# Variants of a nanobody against a Burkholderia DUF2218 protein

The target is a DUF2218 domain-containing protein from Burkholderia.

Target sequence, possibly a single domain of the protein: MTARTMPNAQPAPFVSTAELTLPQADRVLFKLCKHYAIKVPVVFDEHRATVDFPYGVCRMLRTDDQLSLRCEADAADKLAQIQYVMDEHLALMSRNRQLVVEWQRA

Starting nanobody sequence, numbered sequentially along the chain: EVQLVESGGGLVQPGGSLTLSCAASGFTFSDYDMAWYRQAPGKKRELVAGVGPTGRTLYMDSVKGRFTISRDNAKNSVYLQMNSLRAEDTAVYYCAAVDWIPESYDYWGQGTLVTVSS

All structures and binding effects described here are computed predictions, and none has been measured.

## G50F

Judged against the running best, initially the starting nanobody, the G50F variant's predicted hold on the target is far looser. Binder G50, in CDR2, only grazes target Y84, and with phenylalanine there no reliable model of the complex emerges. Glycine has no side chain, so a plausible inference is that the aromatic ring needs more room than this site offers. The starting design remains the running best.

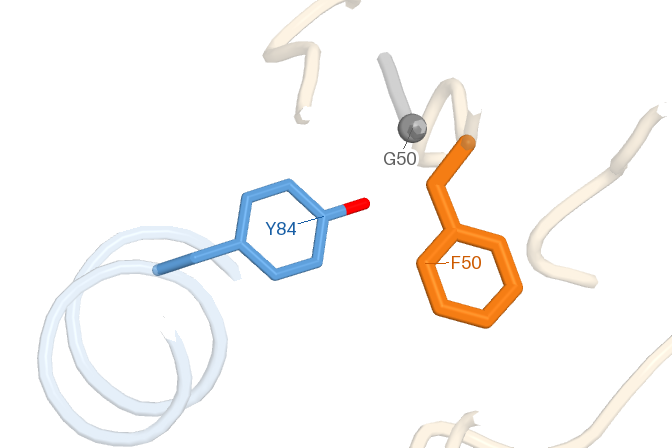
G50F is shown beside target Y84, with the old side chain in gray, the new one in orange and the target in blue. Dashes in these pictures mark polar contacts in a single prediction; only those that persist from model to model count as bonds in the text.

## W100F + E103N

Following W100F + E103N, the complex with the target is predicted to be more stable. Both mutations lie in CDR3. Binder W100 rests against target H35 and H89 and makes a backbone hydrogen bond to H35, whereas the smaller F100 lies against target H89 and L92. Binder position 103 loses its negative charge and trades a faint contact with target I38 for an equally faint one with target P54.

Elsewhere, binder R56 gains hydrogen bonds to target E88 and R97, and binder P102 meets target Y55. The loop may settle more easily with the smaller ring, but neither mutation is tested alone here. Both are carried forward.

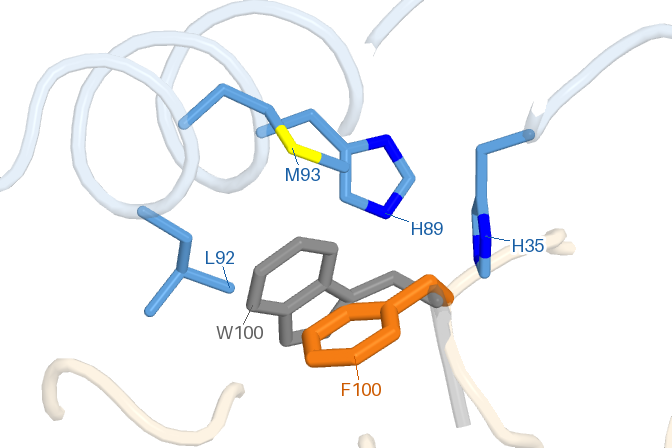
W100F is shown with target H35, H89, L92 and M93.

## P53W + T57V

Given P53W + T57V, the variant is expected to fall short of the running best in binding the target. In CDR2, binder P53 contacts target L92 and makes a backbone hydrogen bond to target R97. W53 keeps these interactions, adds packing against target A91 and R97, and hydrogen-bonds to target E88. Binder residue 57 merely brushes target Y84 as either threonine or valine.

The neighbors lose ground, however: binder T54 leaves target L92, and binder R56 gives up packing and a backbone hydrogen bond with target E88 while gaining a bond to target Y84. The bulky indole may win its contacts at their expense, although T57V could also contribute. Neither mutation is kept.

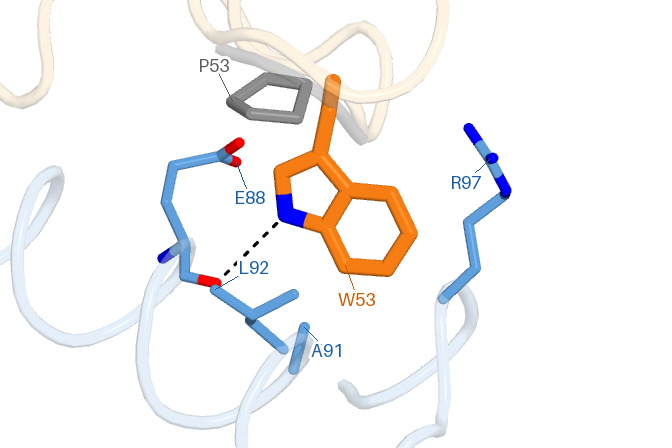
P53W is shown with target E88, A91, L92 and R97.

## T54V

After T54V, the binder is predicted to hold on to the target far more loosely than the running best does. Binder T54, in CDR2, hydrogen-bonds to target E88 through both backbone and side chain, and nestles against target E88, L92 and R97. The valine variant cannot be placed on the target with confidence.

Valine has nearly the shape of threonine, with a methyl in place of the hydroxyl. This suggests that the hydroxyl's bond matters in this particular sequence background, without establishing a general need for it. T54 stays.

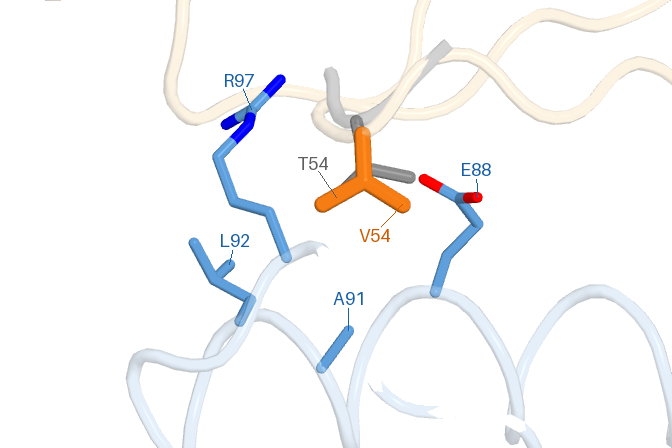
T54V is shown with target E88, A91, L92 and R97.

## T54E + N103S

With T54E + N103S in place, the target is predicted to be engaged far worse than by the running best. No dependable pose is obtained, so the new contacts are unknown. Glutamate removes the hydroxyl of binder T54 and would bring a negative charge near target E88, making repulsion a reasonable explanation. Binder N103 has only a glancing contact with target P54 beforehand, but the effect of replacing it cannot be separated out. The pair is dropped.

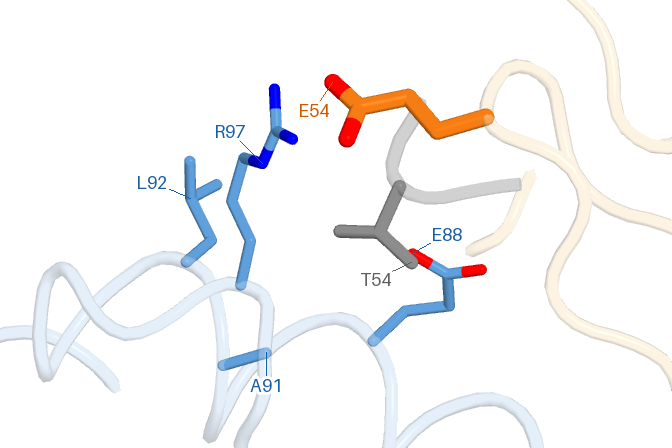
T54E is shown with target E88, A91, L92 and R97.

## G50S + P102S

Judged against the running best, the G50S + P102S variant's computed hold on the target is firmer. Binder S50, like the glycine before it, just reaches target Y84. In CDR3, the packing of P102 against target Y55 gives way to light contacts between S102 and target K39, V40 and P54.

The pose also shifts. Binder N103 gains a hydrogen bond to target Q81, and binder F100 now lies against target Q81 and Y84. Binder M60 and D61 move away from target D77, relieving a close approach of negative charges, while binder R56 loses its backbone bond to target E88. Replacing the rigid proline may let CDR3 adopt a better-fitting shape, though this variant alone cannot apportion the gain. Both mutations are carried forward.

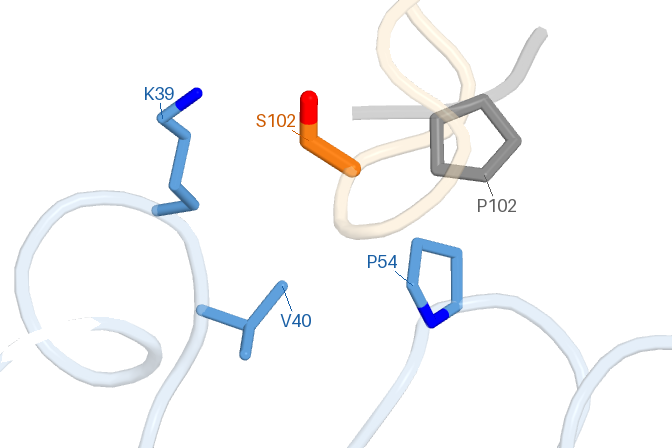
P102S is shown with target K39, V40 and P54, with the old binder superimposed on the new pose.

## T57I + F100Y

Following T57I + F100Y, the modelled complex with the target is far less stable. Binder Y100 retains the packing of F100 against target Q81 and Y84 and its backbone hydrogen bond to target Y55. Binder I57 skims target Y84 much as threonine does, and binder R56 gains a hydrogen bond to the backbone of target D87. These contacts do not explain so large a loss or show which mutation causes it. The running best is unchanged.

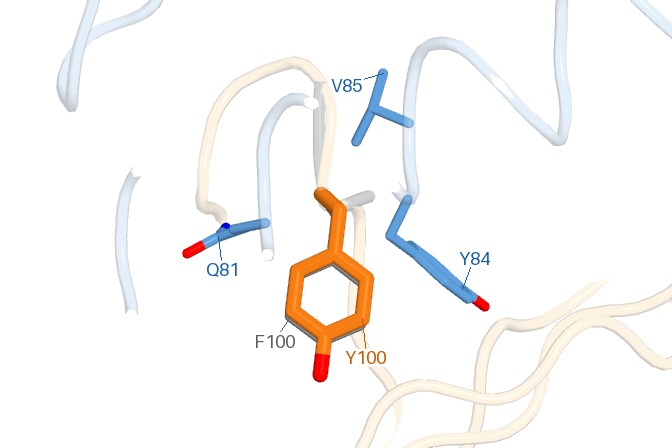
F100Y is shown with target Q81, Y84 and V85.

## T54N

Given T54N, the variant is expected to fall short of the running best in binding the target. Binder T54 hydrogen-bonds to target E88 and fits against target E88 and L92, but N54 keeps only a marginal contact with E88. Nearby, binder R56 gains packing with target Y84 and loses its hydrogen bonds to the backbone of target R97 and L99.

Polarity alone is apparently insufficient here. Asparagine branches farther from the backbone than threonine and lacks its methyl group, which may make it a poorer fit against the target helix. The mutation is not retained.

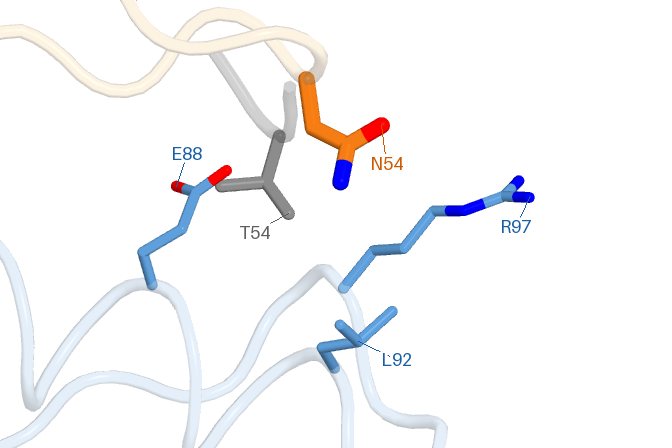
T54N is shown with target E88, L92 and R97.

## S50R + F100W

After S50R + F100W, the binder is predicted to hold on to the target more loosely than the running best does. Despite its length, binder R50 makes only slight contact with target Q81 and Y84. Binder W100 leaves the site that F100 occupies on those residues, loses the backbone bond to target Y55 and settles against target H35, E88, H89 and L92.

Binder I101 takes over the bond to target Y55, but in CDR2, T54 loses its packing and R56 its bond to target R97. Extra bulk at either mutated position may keep the two loops from seating together. Neither mutation is kept.

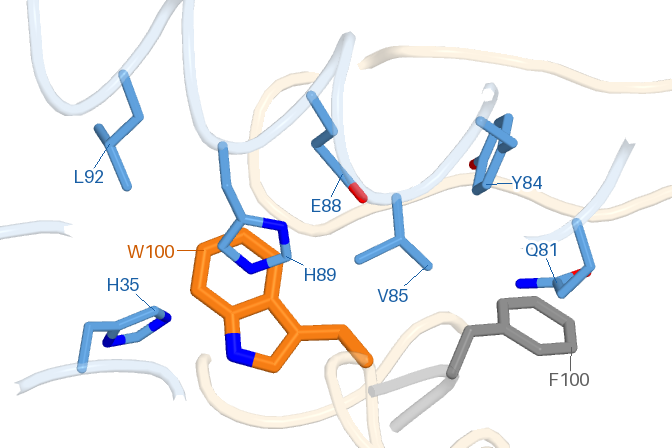
F100W is shown with target H35, Q81, Y84, V85, E88, H89 and L92.

## R56N + S102M

With R56N + S102M in place, predicted engagement of the target is far worse than with the running best. Binder R56, in CDR2, lies along target D87 and hydrogen-bonds to the backbone of target R97 and L99, while binder S102 sits lightly beside target K39, V40 and P54. The variant yields no trustworthy arrangement of the complex. Asparagine is probably too short to reach the loop backbone as arginine does, and methionine may also crowd CDR3. Both are discarded.

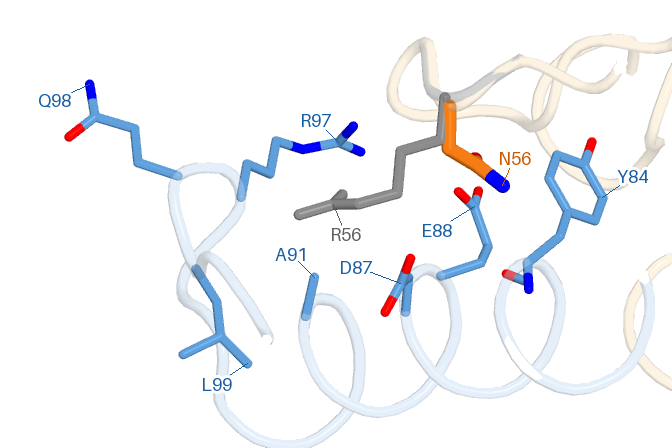
R56N is shown with target residues including D87, E88, R97 and L99, with the variant superimposed on the earlier design's pose.

## T54I

Judged against the running best, the T54I variant's predicted hold on the target is firmer. Binder I54 gives up threonine's side-chain hydrogen bond to target E88 but keeps the backbone bond, and its packing moves from target E88 and L92 to E88, A91 and R97. Binder R56 gains contact with target Y84 and a backbone bond to target E88, and binder D33, in CDR1, is no longer close to that glutamate's like charge.

The hydroxyl is thus dispensable in this background. Isoleucine branches next to the backbone, as threonine does, and its larger nonpolar surface may compensate for the lost bond. T54I is carried forward.

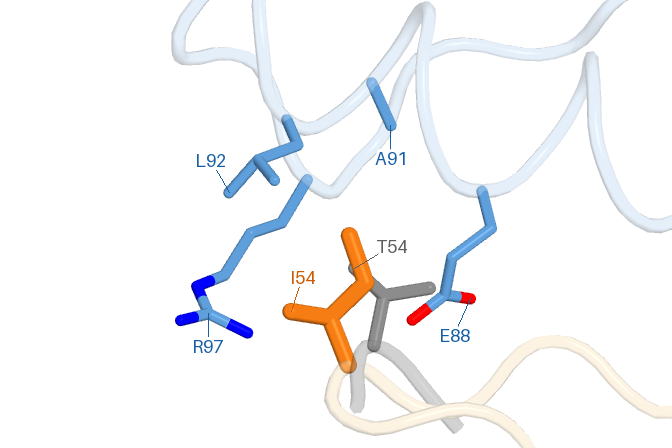
T54I is shown with target E88, A91, L92 and R97.

## L58P + S102E

Following L58P + S102E, the complex with the target is computed to be far less stable, and its geometry is unresolved. In the running best, binder L58 of CDR2 covers target A80, Q81 and Y84. Proline would shrink that hydrophobic contact and could distort the local backbone. Glutamate at binder position 102 adds size and charge where serine just reaches target K39, V40 and P54, and any attraction to the lysine fails to rescue the variant. Either mutation could be responsible, and neither is kept.

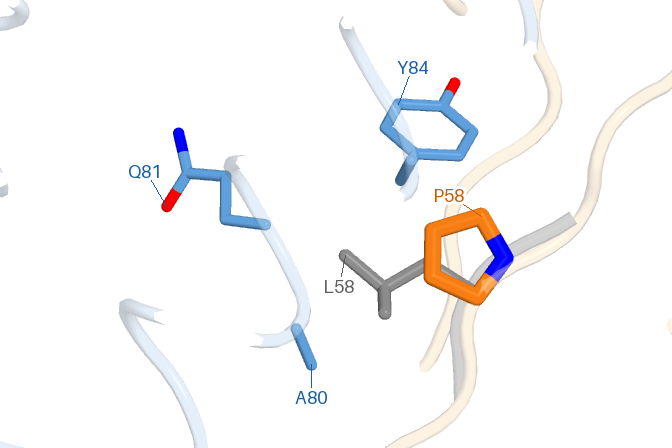
L58P is shown with target A80, Q81 and Y84, with the variant superimposed on the earlier design's pose.

## S102P

Given S102P, the variant is expected to fall far short of the running best in binding the target. The restored proline presses against target Y84 and V85, away from serine's light contacts with target K39, V40 and P54. Binder D33 loses its hydrogen bond and packing with target Y84, bonds to target H89 instead and approaches the like charge of target E88. Binder R56 loses its bond to target R97 and gains one to target Y84.

This isolated reversal supports the inference that P102S contributes to the earlier gain with G50S. Serine's value may lie in the loop shape it permits more than in its own contacts. S102 stays.

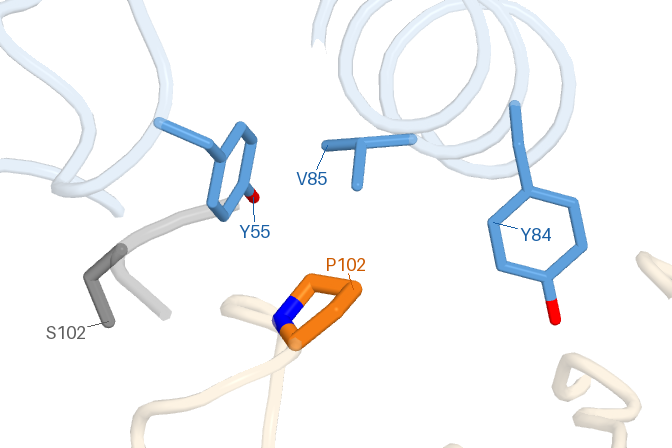
S102P is shown with target Y55, Y84 and V85, with the old binder superimposed on the new pose.

## G55V + I101L

After G55V + I101L, the binder is predicted to hold on to the target far more loosely than the running best does. In CDR3, I101 fits among target Y36, K39, V40 and H89. L101 keeps target Y36 and K39, exchanges the others for target F53 and adds a backbone bond to target Y55. In CDR2, V55 makes a backbone bond to target E88, which G55 scarcely contacts.

Meanwhile, binder P53 loses packing with target E88, and binder L58 with target Q81. Valine may strain a turn suited to glycine, or leucine may fill its site less well, but the contacts do not settle the cause. The pair is dropped.

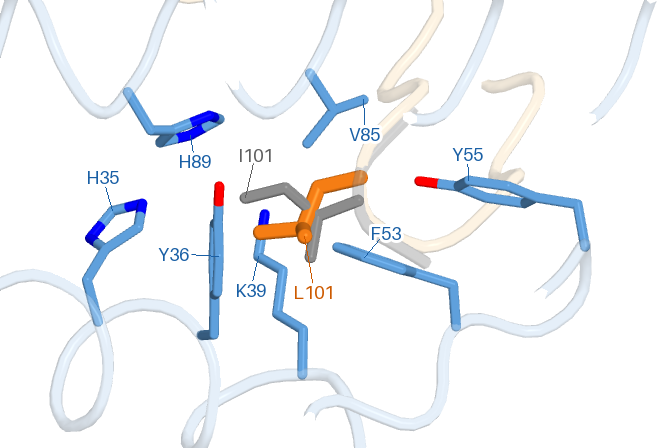
I101L is shown with target H35, Y36, K39, F53, Y55, V85 and H89.

## S50G + I54V

With S50G + I54V in place, the target is predicted to be engaged better than by the running best. Binder position 50 stays at the fringe of target Y84. Binder V54 keeps isoleucine's interactions with target E88 and R97, contacts target L92 in place of A91 and adds a backbone bond to target R97. Further backbone bonds form from binder G55, F100 and I101 to target E88, Q81 and Y55, respectively.

The smaller residues may allow a closer backbone fit, though neither can take sole credit. Valine's very poor showing in the earlier T54V variant, which also has G50 but carries P102, suggests that its effect depends on the arrangement of CDR3. Both mutations are carried forward.

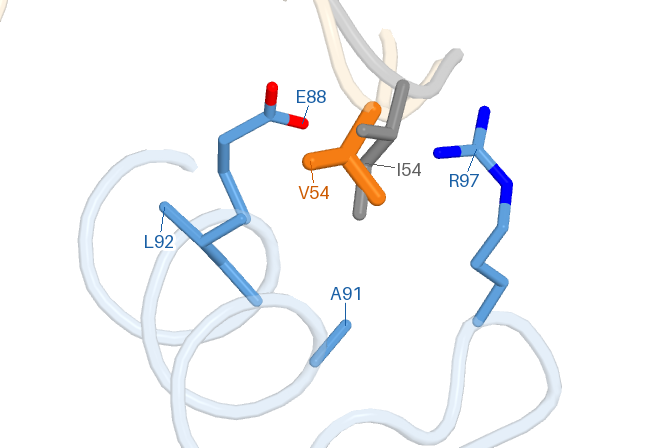
I54V is shown with target E88, A91, L92 and R97.

## G50S + L58A

Judged against the running best, the G50S + L58A variant's modelled hold on the target is far looser. Binder L58 spans target A80, Q81 and Y84 and binder G50 grazes Y84, whereas neither A58 nor S50 maintains a consistent contact. CDR2 rearranges: R56 gains a salt bridge with target E88, but G52 and G55 lose their backbone bonds to target Y84 and E88, respectively. Since S50 is tolerated in earlier running bests, loss of leucine's hydrophobic surface is the likelier cause, although it is not isolated. Neither mutation is kept.

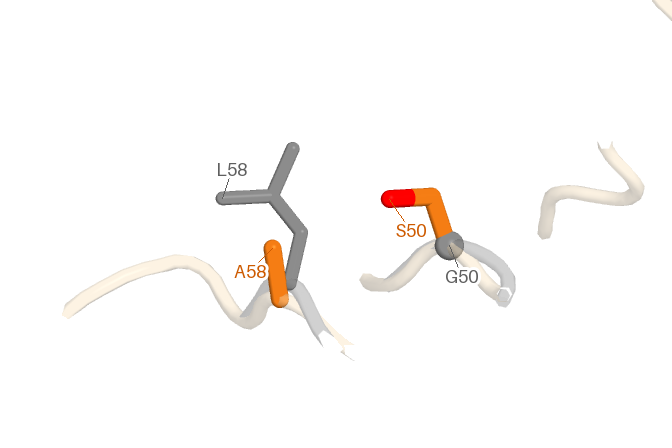
L58A and G50S are shown with the old binder superimposed on the new pose and no target residue near enough to be drawn.

## Final design: T54V + W100F + P102S + E103N

The overall best is the S50G + I54V variant, whose net changes from the start are T54V + W100F + P102S + E103N. It is predicted to bind far better than the starting nanobody, and its interface is modelled with confidence.

Final sequence: EVQLVESGGGLVQPGGSLTLSCAASGFTFSDYDMAWYRQAPGKKRELVAGVGPVGRTLYMDSVKGRFTISRDNAKNSVYLQMNSLRAEDTAVYYCAAVDFISNSYDYWGQGTLVTVSS

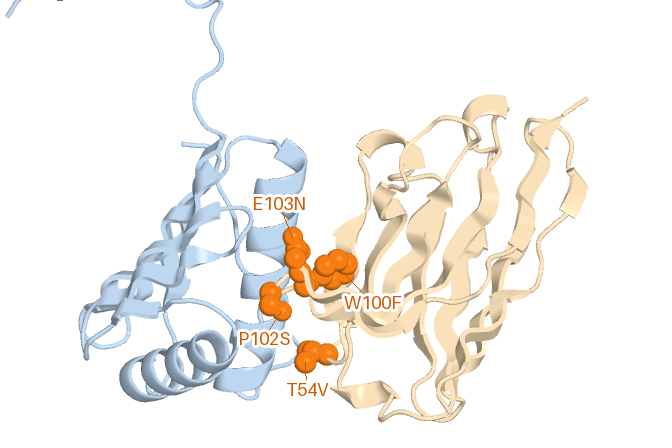
The whole final complex is shown with the target in pale blue, the binder in pale orange and the side chains that differ from the start as orange spheres.

## What the predictions favor

The predictions favor a CDR2 that lies closely along the target helix bearing Y84 and E88, secured by backbone hydrogen bonds from binder G52, V54, G55 and R56. Binder position 54 suits a side chain branched next to the backbone, with isoleucine and valine doing well when S102 is present. Arginine at binder position 56 reaches the backbone of target R97 and L99, and leucine at 58 covers target A80, Q81 and Y84. Binder position 50 is best kept small.

In CDR3, the favored arrangement places F100 against target Q81 and Y84, and hydrophobic I101 among target Y36, K39, V40, F53 and H89, followed by a small, flexible S102. Polar contacts complete the interface: binder D99 forms a salt bridge with target K39, binder N103 hydrogen-bonds to target Q81, and binder D33 to target Y84.

Single mutations argue against binder F50, N54 and P102, and especially against V54 alongside P102. Paired mutations, with less certain attribution, argue against a negative charge at 54, shorter side chains at 56 or 58, added bulk at 53, 55, 100 or 102, and leucine at 101. Contacts gained at one residue are a poor guide when its neighbors lose theirs, and the predictions favor side chains that let both loops seat together.